User: The target is ribosome-binding factor A from Bacteroidota: MDSLRTTKISRLLQKELGELFRLETQKMRGMMISVTEVRVSPDLSIARVYLSIFPEDNSKAVIKAIQERAATVRFDLGKQVGSQLRKIPELIFHLDTSISYAERIDELLRQNPTSPVSEDEEQ

The starting antibody Fv: VH: QVQLVQSGAEVKKPGASVKVSCKAFGYSFTDSLMHWVRQAPGQGLEWVGWIFYVIGNTNYAQKFQGRVTMTRDTSISTAYMELSRLRSDDTAVYYCARVPFFSRGNIIWGQGTMVTVSS VL: DIQMTQSPSSVSASVGDRVTIACRASESIRNELNWYQQRPGKAPQLLIYAATSLLSGVPSRFSGSGSGTDFTLTINSLQPEDFATYYCQQDYISSWTFGGGTKLEIK

Predicted structure:
């Protein structure tokens, strides 16, 4: 699979997964989940899905819960894109803390020159 | 399989409080809303509210606002519903119902807890 | 809140009959409509989710249709074990609402 096809598939999956998470969180007022990036393996066997979760409190527990339901998410995704893709990849979910990481670094640099500790917080 | 087991029947006097427990057994305790629904004898189903098990935030039906408190204890996979200032028209079977993320068709109900309020 | 209006409130029918139960939402809930069966003294049991999706293990004589505001549960070839009360329920928003119920009585 060439990089143009993987890029197109990644954009499709980001759009459709974004809609699925939007609909799911609409039922659960007070939480927002955004799909910030999807990276698809060249053989379409795996898609790494990066999620921004607000509020950030308990975001690690929320992403663990989503991962435990990855097969169900994949099934729902397949219903949305099954006419466009022959193979629906396995989904692996990751927290995207890049906005919070960038904001945290900016805050530390603006306030005073202390060592950043953001890398451990992203895990 | 996920299973919800509720606490036993309660008999209370008007003005008292009751606390019903709902213990979850199975694999996915952390990924769910826990809804509470009640049914007065011979009546329909009435939504009381939910607690999001992971975060502990809640949403209550307007009718119960100020009288209901929902909590959970993640260490023992148990959700609680406490209803205060009980009245005779609070007599009902109280059900917990679990709704996991992306869990189409996997709404799981507890067996129900009869709460009787009588003088 | 989203009001759910269910009709009829009761129906009497014979074994083998086709029974139709209607449910109307006060605003569009897309396909976010569930149907439950409740036998006396038991918890509600999910039959149909997402308006049309039959839960595994539910007999194929049950079917659901509709979207938006108007929904229907149909039981083809009614059986004696179908004596129960049926509820529609929206889960389009997390503050659930239920229809008033339909008691199915077997003649």
């Amino acid at each position: 699979m060439d990089s143009l096809r993987t890029t197109k598939i990644s954009r499709l999956l980001q759009k459709e997964l974004g809609e699925l998470f939007r609909l799911e969180t609409q039922k659960m007022r007070g939480m927002m989940i955004s799909v910030t990036e999807v990276r698809v393996s060249p053989d379409l066997s795996i898609a790494r899905v990066y999620l921004s979760i607000f509020p950030e409190d308990n975001s690690k527990a929320v992403i663990k819960a989503i991962q435990e339901r990855a097969a169900t998410v994949r099934f729902d995704l397949g219903k949305q894109v099954g006419s466009q893709l022959r193979k629906i990849p396995e989904l692996i979910f990751h927290l995207d803390t890049s906005i919070s990481y960038a904001e945290r670094i900016d805050e530390l640099l603006r306030q005073n020159p202390t060592s950043p500790v953001s890398e451990d917080e992203e895990q | 399989q996920v299973q919800l087991v509720q606490s036993g029947a309660e008999v209370k006097k008007p003005g008292a409080s009751v606390k019903v427990s709902c213990k979850a057994f199975g694999y996915s305790f952390t990924d769910s809303l826990m809804h509470w629904v009640r049914q007065a004898p011979g009546q329909g189903l009435e939504w009381v509210g939910w607690i999001f098990y992971v975060i502990g935030n809640t949403n209550y039906a307007q009718k119960f606002q100020g009288r209901v408190t929902m909590t959970r204890d993640t260490s023992i996979s148990t959700a609680y519903m406490e209803l205060s200032r009980l009245r005779s028209d609070d007599t009902a079977v109280y059900y917990c119902a679990r709704v996991p993320f992306f869990s189409r068709g996997n709404i799981i109900w507890g067996q129900g807890t009869m709460v009787t309020v009588s003088s | 809140d989203i009001q759910m209006t269910q009709s009829p409130s009761s129906v009497s029918a014979s074994v083998g009959d086709r029974v139709t139960i209607a449910c109307r939402a006060s605003e569009s809930i897309r396909n976010e409509l569930n149907w439950y069966q409740q036998r006396p003294g038991k918890a509600p049991q999910l039959l149909i989710y997402a308006a049309t999706s039959l839960l595994s293990g539910v007999p194929s004589r049950f079917s659901g249709s509709g979207s938006g505001t108007d929904f229907t549960l149909t039981i083809n070839s009614l059986q004696p074990e179908d004596f129960a009360t049926y509820y529609c329920q929206q889960d389009y928003i997390s503050s659930w609402t239920f229809g008033g119920g339909t008691k199915l009585e077997i003649k």

Where is the site?

Expert: It spans target helices around L20–K27 and A61–D76, plus loop residues M28–M31 and N58. Numbering is sequential along each chain, not an antibody scheme. All structures and outcomes here are computed, without experimental support.

User: With the start as the reference, would one expect VL I93V to bind less well?

Expert: No, comparable binding is expected, so the reference stays. In CDR-L3, isoleucine only grazes target R29, and valine only brushes Q26 and K27.

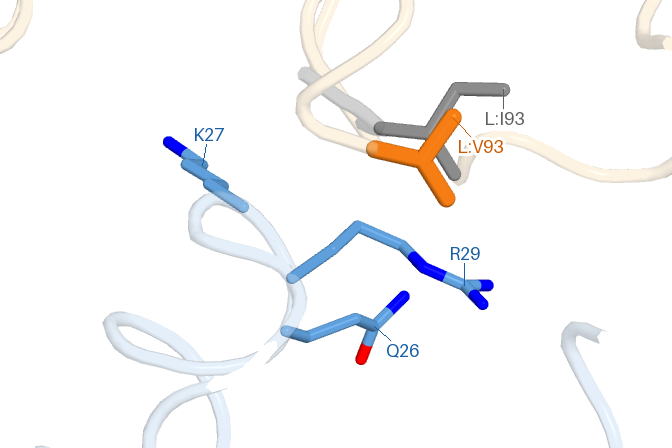
VL I93V, old side chain gray and new orange, with target Q26, K27 and R29 in blue. Here and below, any dashes link polar atoms that lie close in one sampled model; a bond that most other predictions lack is treated as absent in the text.

User: Suppose VH F102Q/VL S94F were present. Is a poorer binder predicted?

Expert: Yes, a poorer one, with no reliable placement. VH F102 in CDR-H3 lies against target L20, F21, E24 and V73, while VL S94 hydrogen-bonds to target K27. Lost hydrophobic packing or added bulk could be responsible.

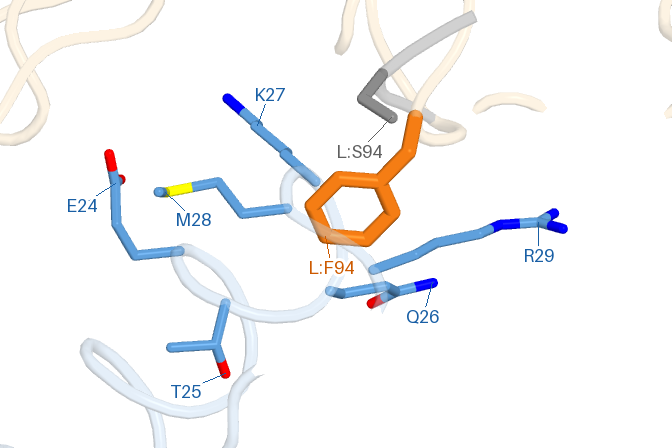
VL S94F overlaid on the reference pose, with target E24–R29.

User: Does VH T30V leave predicted binding better or worse?

Expert: Neither, and the reference stays. This CDR-H1 threonine skims target A65 and E68; valine makes no consistent contact, suggesting a peripheral position.

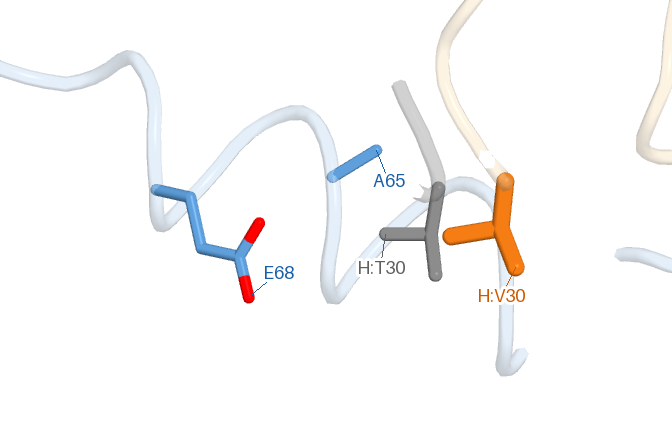
VH T30V with target A65 and E68.

User: Could VH F101Y boost modelled affinity?

Expert: No, predicted binding falls. This CDR-H3 phenylalanine rests against target E24, M28 and I66. An added hydroxyl may be hard to bury there, though the variant's pose is uncertain.

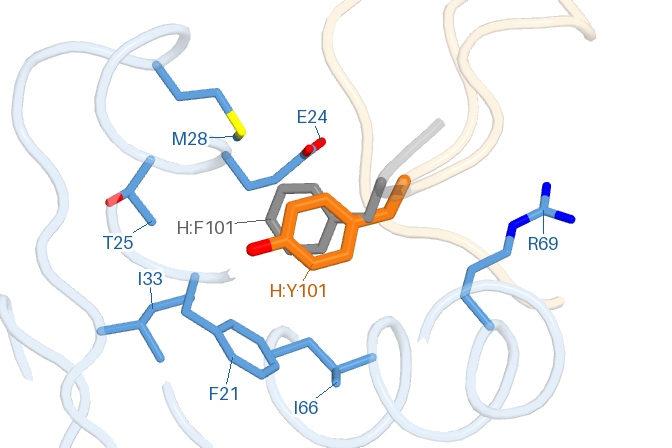
VH F101Y overlaid on the reference pose, with target E24, M28 and I66.

User: Is modelled binding lower or higher after VH T30L/F102K?

Expert: Lower, with no dependable pose. Lysine brings charge to a largely hydrophobic patch, a plausible cause, although T30L is not separated from it.

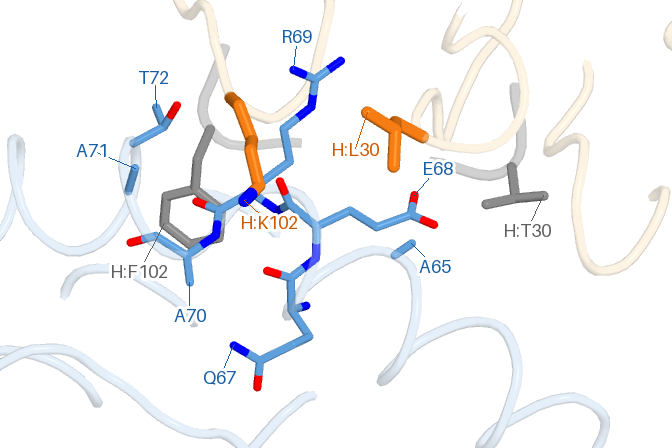
VH T30L/F102K overlaid on the reference pose, with target A65, E68 and R69.

User: Is weaker binding predicted for VH D31N/N106D?

Expert: No, far better binding is predicted, and this becomes the reference. VH N31 gives up aspartate's salt bridge to target R69 and rests against A65. In CDR-H3, previously unengaged position 106 takes over that bridge, and a like-charge approach between VH R98 and target R69 disappears. The acid seems better placed, but neither mutation is isolated.

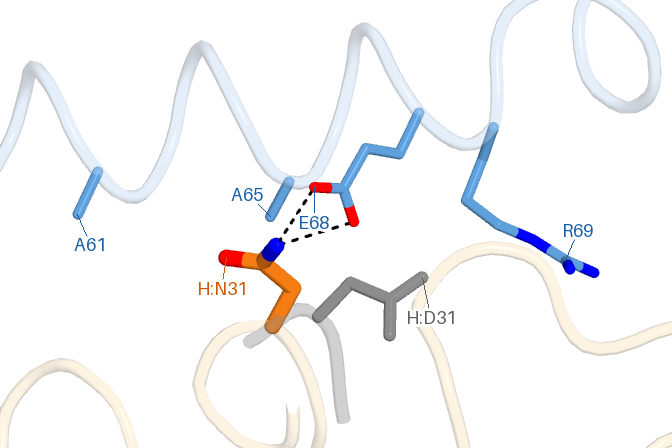
VH D31N with target A65 and R69.

User: Suppose VH L33F/VL R30K were added. Would predicted binding suffer?

Expert: No, it is about as good, and the reference stays. Either residue at VH 33 contacts target M28. VL 30 trades packing against target L23 for a salt bridge to E19, perhaps offset by repulsion from R22.

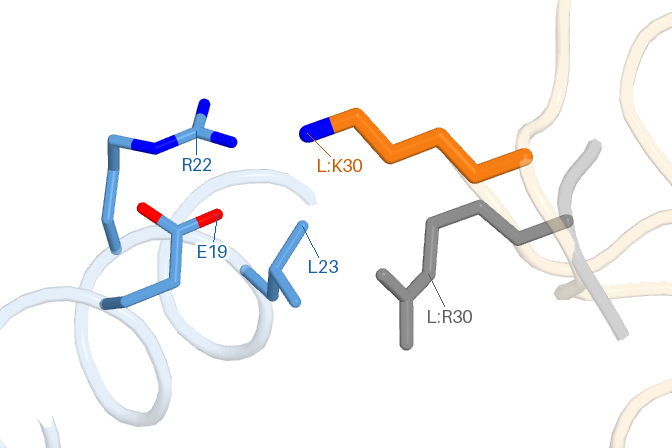
VL R30K with target E19, R22 and L23.

User: Tell me whether VH R104W/D106W is predicted to bind better or worse.

Expert: Far worse, with no trustworthy pose. VH R104 lies against target T72 and F75, and VH D106 pairs with target R69. Two tryptophans remove both charges and may crowd CDR-H3.

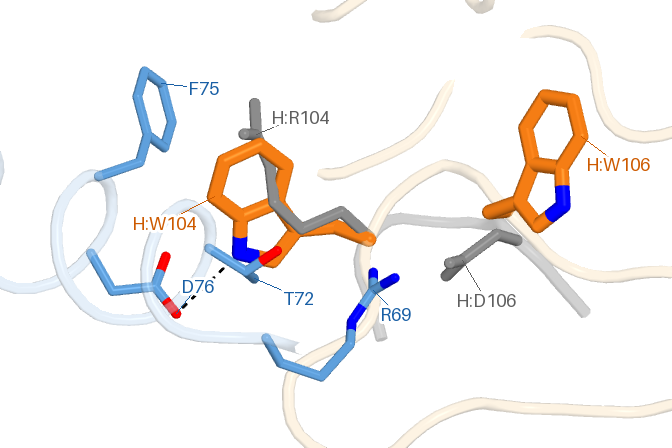
VH R104W/D106W with target R69, T72 and F75.

User: Could VH N31S/VL S94T strengthen computed binding?

Expert: No, it is predicted to weaken it. VH S31 still touches target A65, but VL T94 loses serine's backbone hydrogen bond to target Q26 and its M28 contact. Threonine's branch may disturb CDR-L3, though either mutation could contribute.

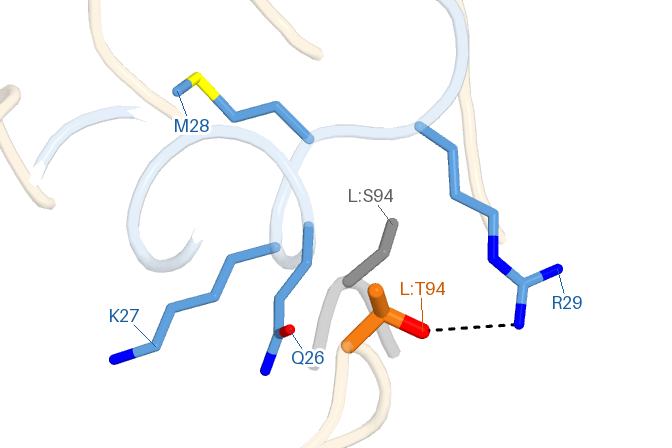
VL S94T with target Q26–R29.

User: Is computed binding lower or higher after VH D106W alone?

Expert: Much lower, and the placement is unreliable. Tryptophan cannot replace the salt bridge to target R69; lost charge, added bulk or both may explain this.

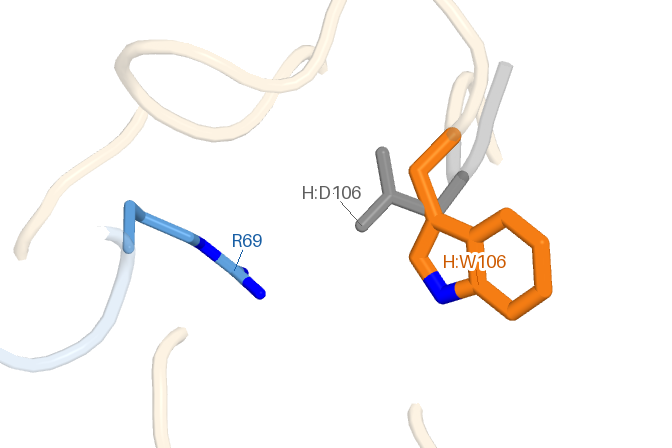
VH D106W with target R69.

User: Would one expect VH F52L/F101L to bind less well?

Expert: Yes, it is expected to bind far less well. VH F52 in CDR-H2 covers target M28 and M31, whereas leucine scarcely reaches M28. VH L101 keeps target M28 but loses V62, A65 and I66. Together they seem to underfill this hydrophobic surface.

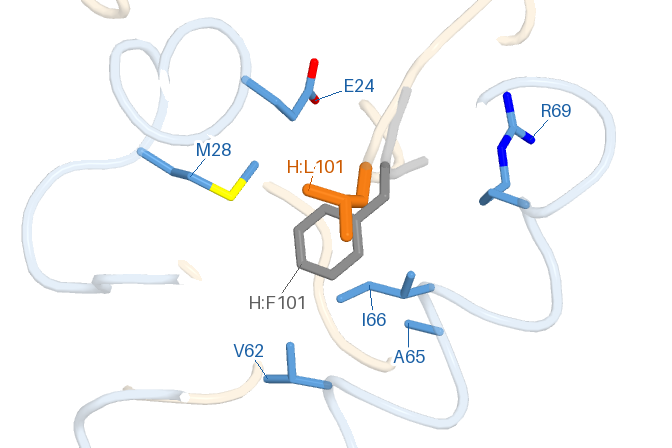
VH F101L with target M28, V62, A65 and I66.

User: Suppose VH V54I were present. Is a poorer binder predicted?

Expert: No, a better one, which becomes the reference. In CDR-H2, valine contacts target N58; isoleucine also reaches A61 and V62, so its extra carbon probably fills spare room.

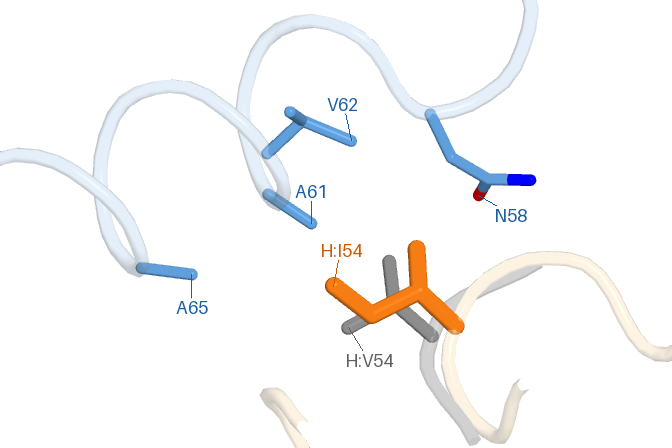
VH V54I with target N58, A61 and V62.

User: Does VH F102N/D106L leave modelled binding better or worse?

Expert: Far worse, with no credible pose. It removes both the ring against target F21 and V73 and the acid paired with R69; either loss could matter.

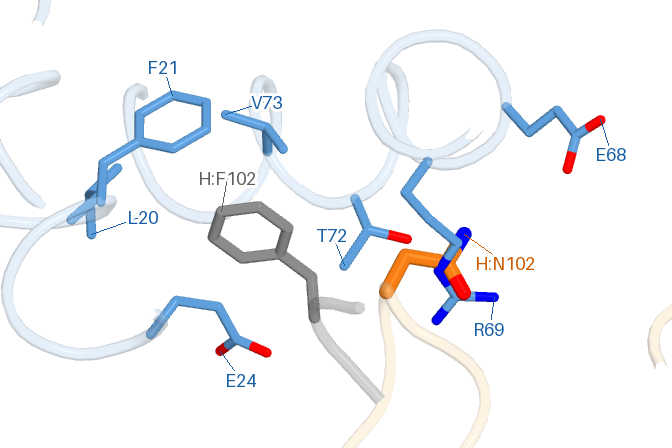
VH F102N overlaid on the reference pose, with target L20, F21 and V73.

User: Could VH F102M boost modelled affinity?

Expert: No, predicted binding drops sharply. Methionine retains target F21, E24 and V73 but loses L20 and a backbone hydrogen bond to R69. The VH D106 salt bridge also goes. A flexible chain may brace the loop less well than a ring.

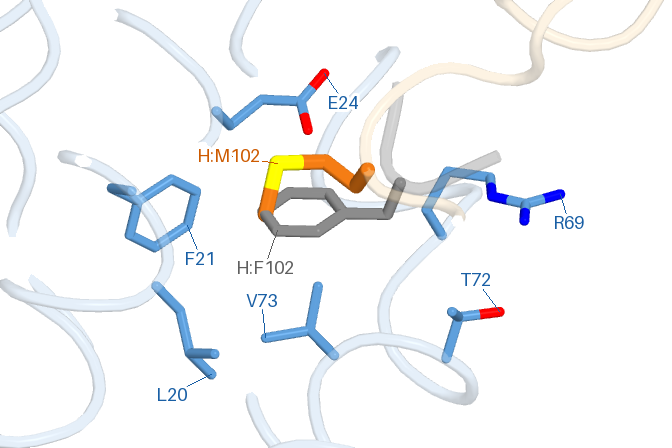
VH F102M with target L20, F21, R69 and V73.

User: Is predicted binding lower or higher after VH F102H?

Expert: Much lower. Histidine keeps both backbone hydrogen bonds and adds a hydrogen bond to target D76, but stops packing against L20, F21 and E24. A smaller, polar ring apparently cannot substitute.

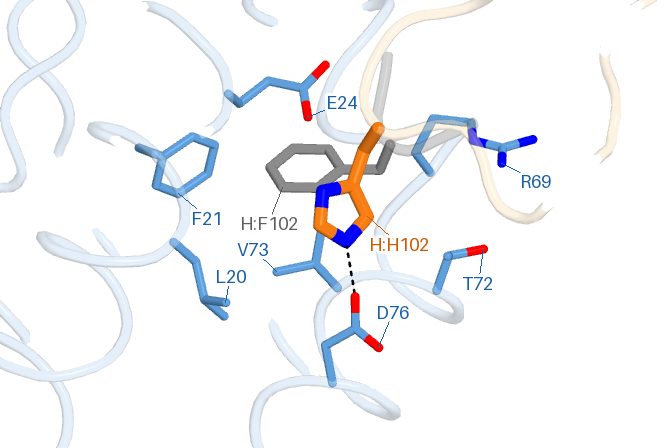
VH F102H with target L20, F21, E24 and D76.

User: Is VH N57K/F101L expected to bind less well than the reference?

Expert: No, better binding is expected, making this the reference. VH 57 exchanges a hydrogen bond to the target R29 backbone for packing against G30 and M31, plausibly through lysine's long carbon chain. VH L101 loses target M31 and V62 but keeps M28, A65 and I66. Leucine thus appears acceptable here, with VH F52 intact, but neither mutation earns sole credit.

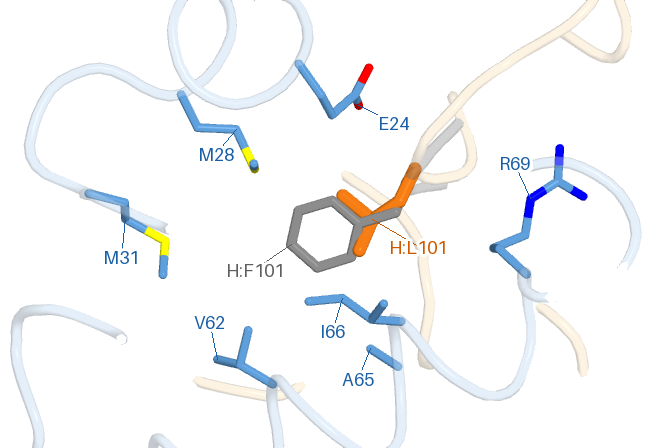
VH F101L with target M28, A65 and I66.

User: Which design is best overall?

Expert: VH D31N/V54I/N57K/F101L/N106D, with VL unchanged, is predicted to bind far better than the start: VH: QVQLVQSGAEVKKPGASVKVSCKAFGYSFTNSLMHWVRQAPGQGLEWVGWIFYIIGKTNYAQKFQGRVTMTRDTSISTAYMELSRLRSDDTAVYYCARVPLFSRGDIIWGQGTMVTVSS VL: DIQMTQSPSSVSASVGDRVTIACRASESIRNELNWYQQRPGKAPQLLIYAATSLLSGVPSRFSGSGSGTDFTLTINSLQPEDFATYYCQQDYISSWTFGGGTKLEIK

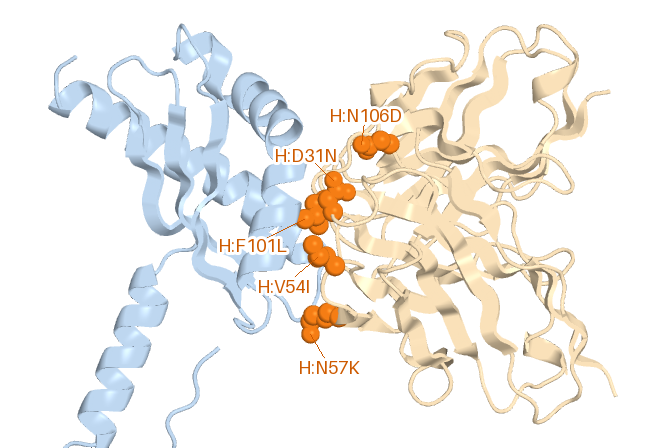
The final complex, target pale blue and binder pale orange, with mutated side chains as orange spheres.

User: What does this target want from a binder?

Expert: The predictions favor phenylalanine at VH 102, against target F21, E24 and V73, and aspartate at VH 106, paired with target R69 and accompanied by VH N31. They favor hydrophobic cover for target M28, M31, A61 and I66, supplied by VH F52, I54 and either F101 or, better, L101 together with K57. In VL, acidic E32 and D91 pair with target K27, while small S94 hydrogen-bonds to the neighboring target backbone.

They disfavor methionine or histidine at VH 102, tyrosine at VH 101, tryptophan at VH 106, and the VH F52L/F101L pair. Other polar residues at VH 102 and larger ones at VL 94 also look unfavorable, though they appear only alongside other mutations.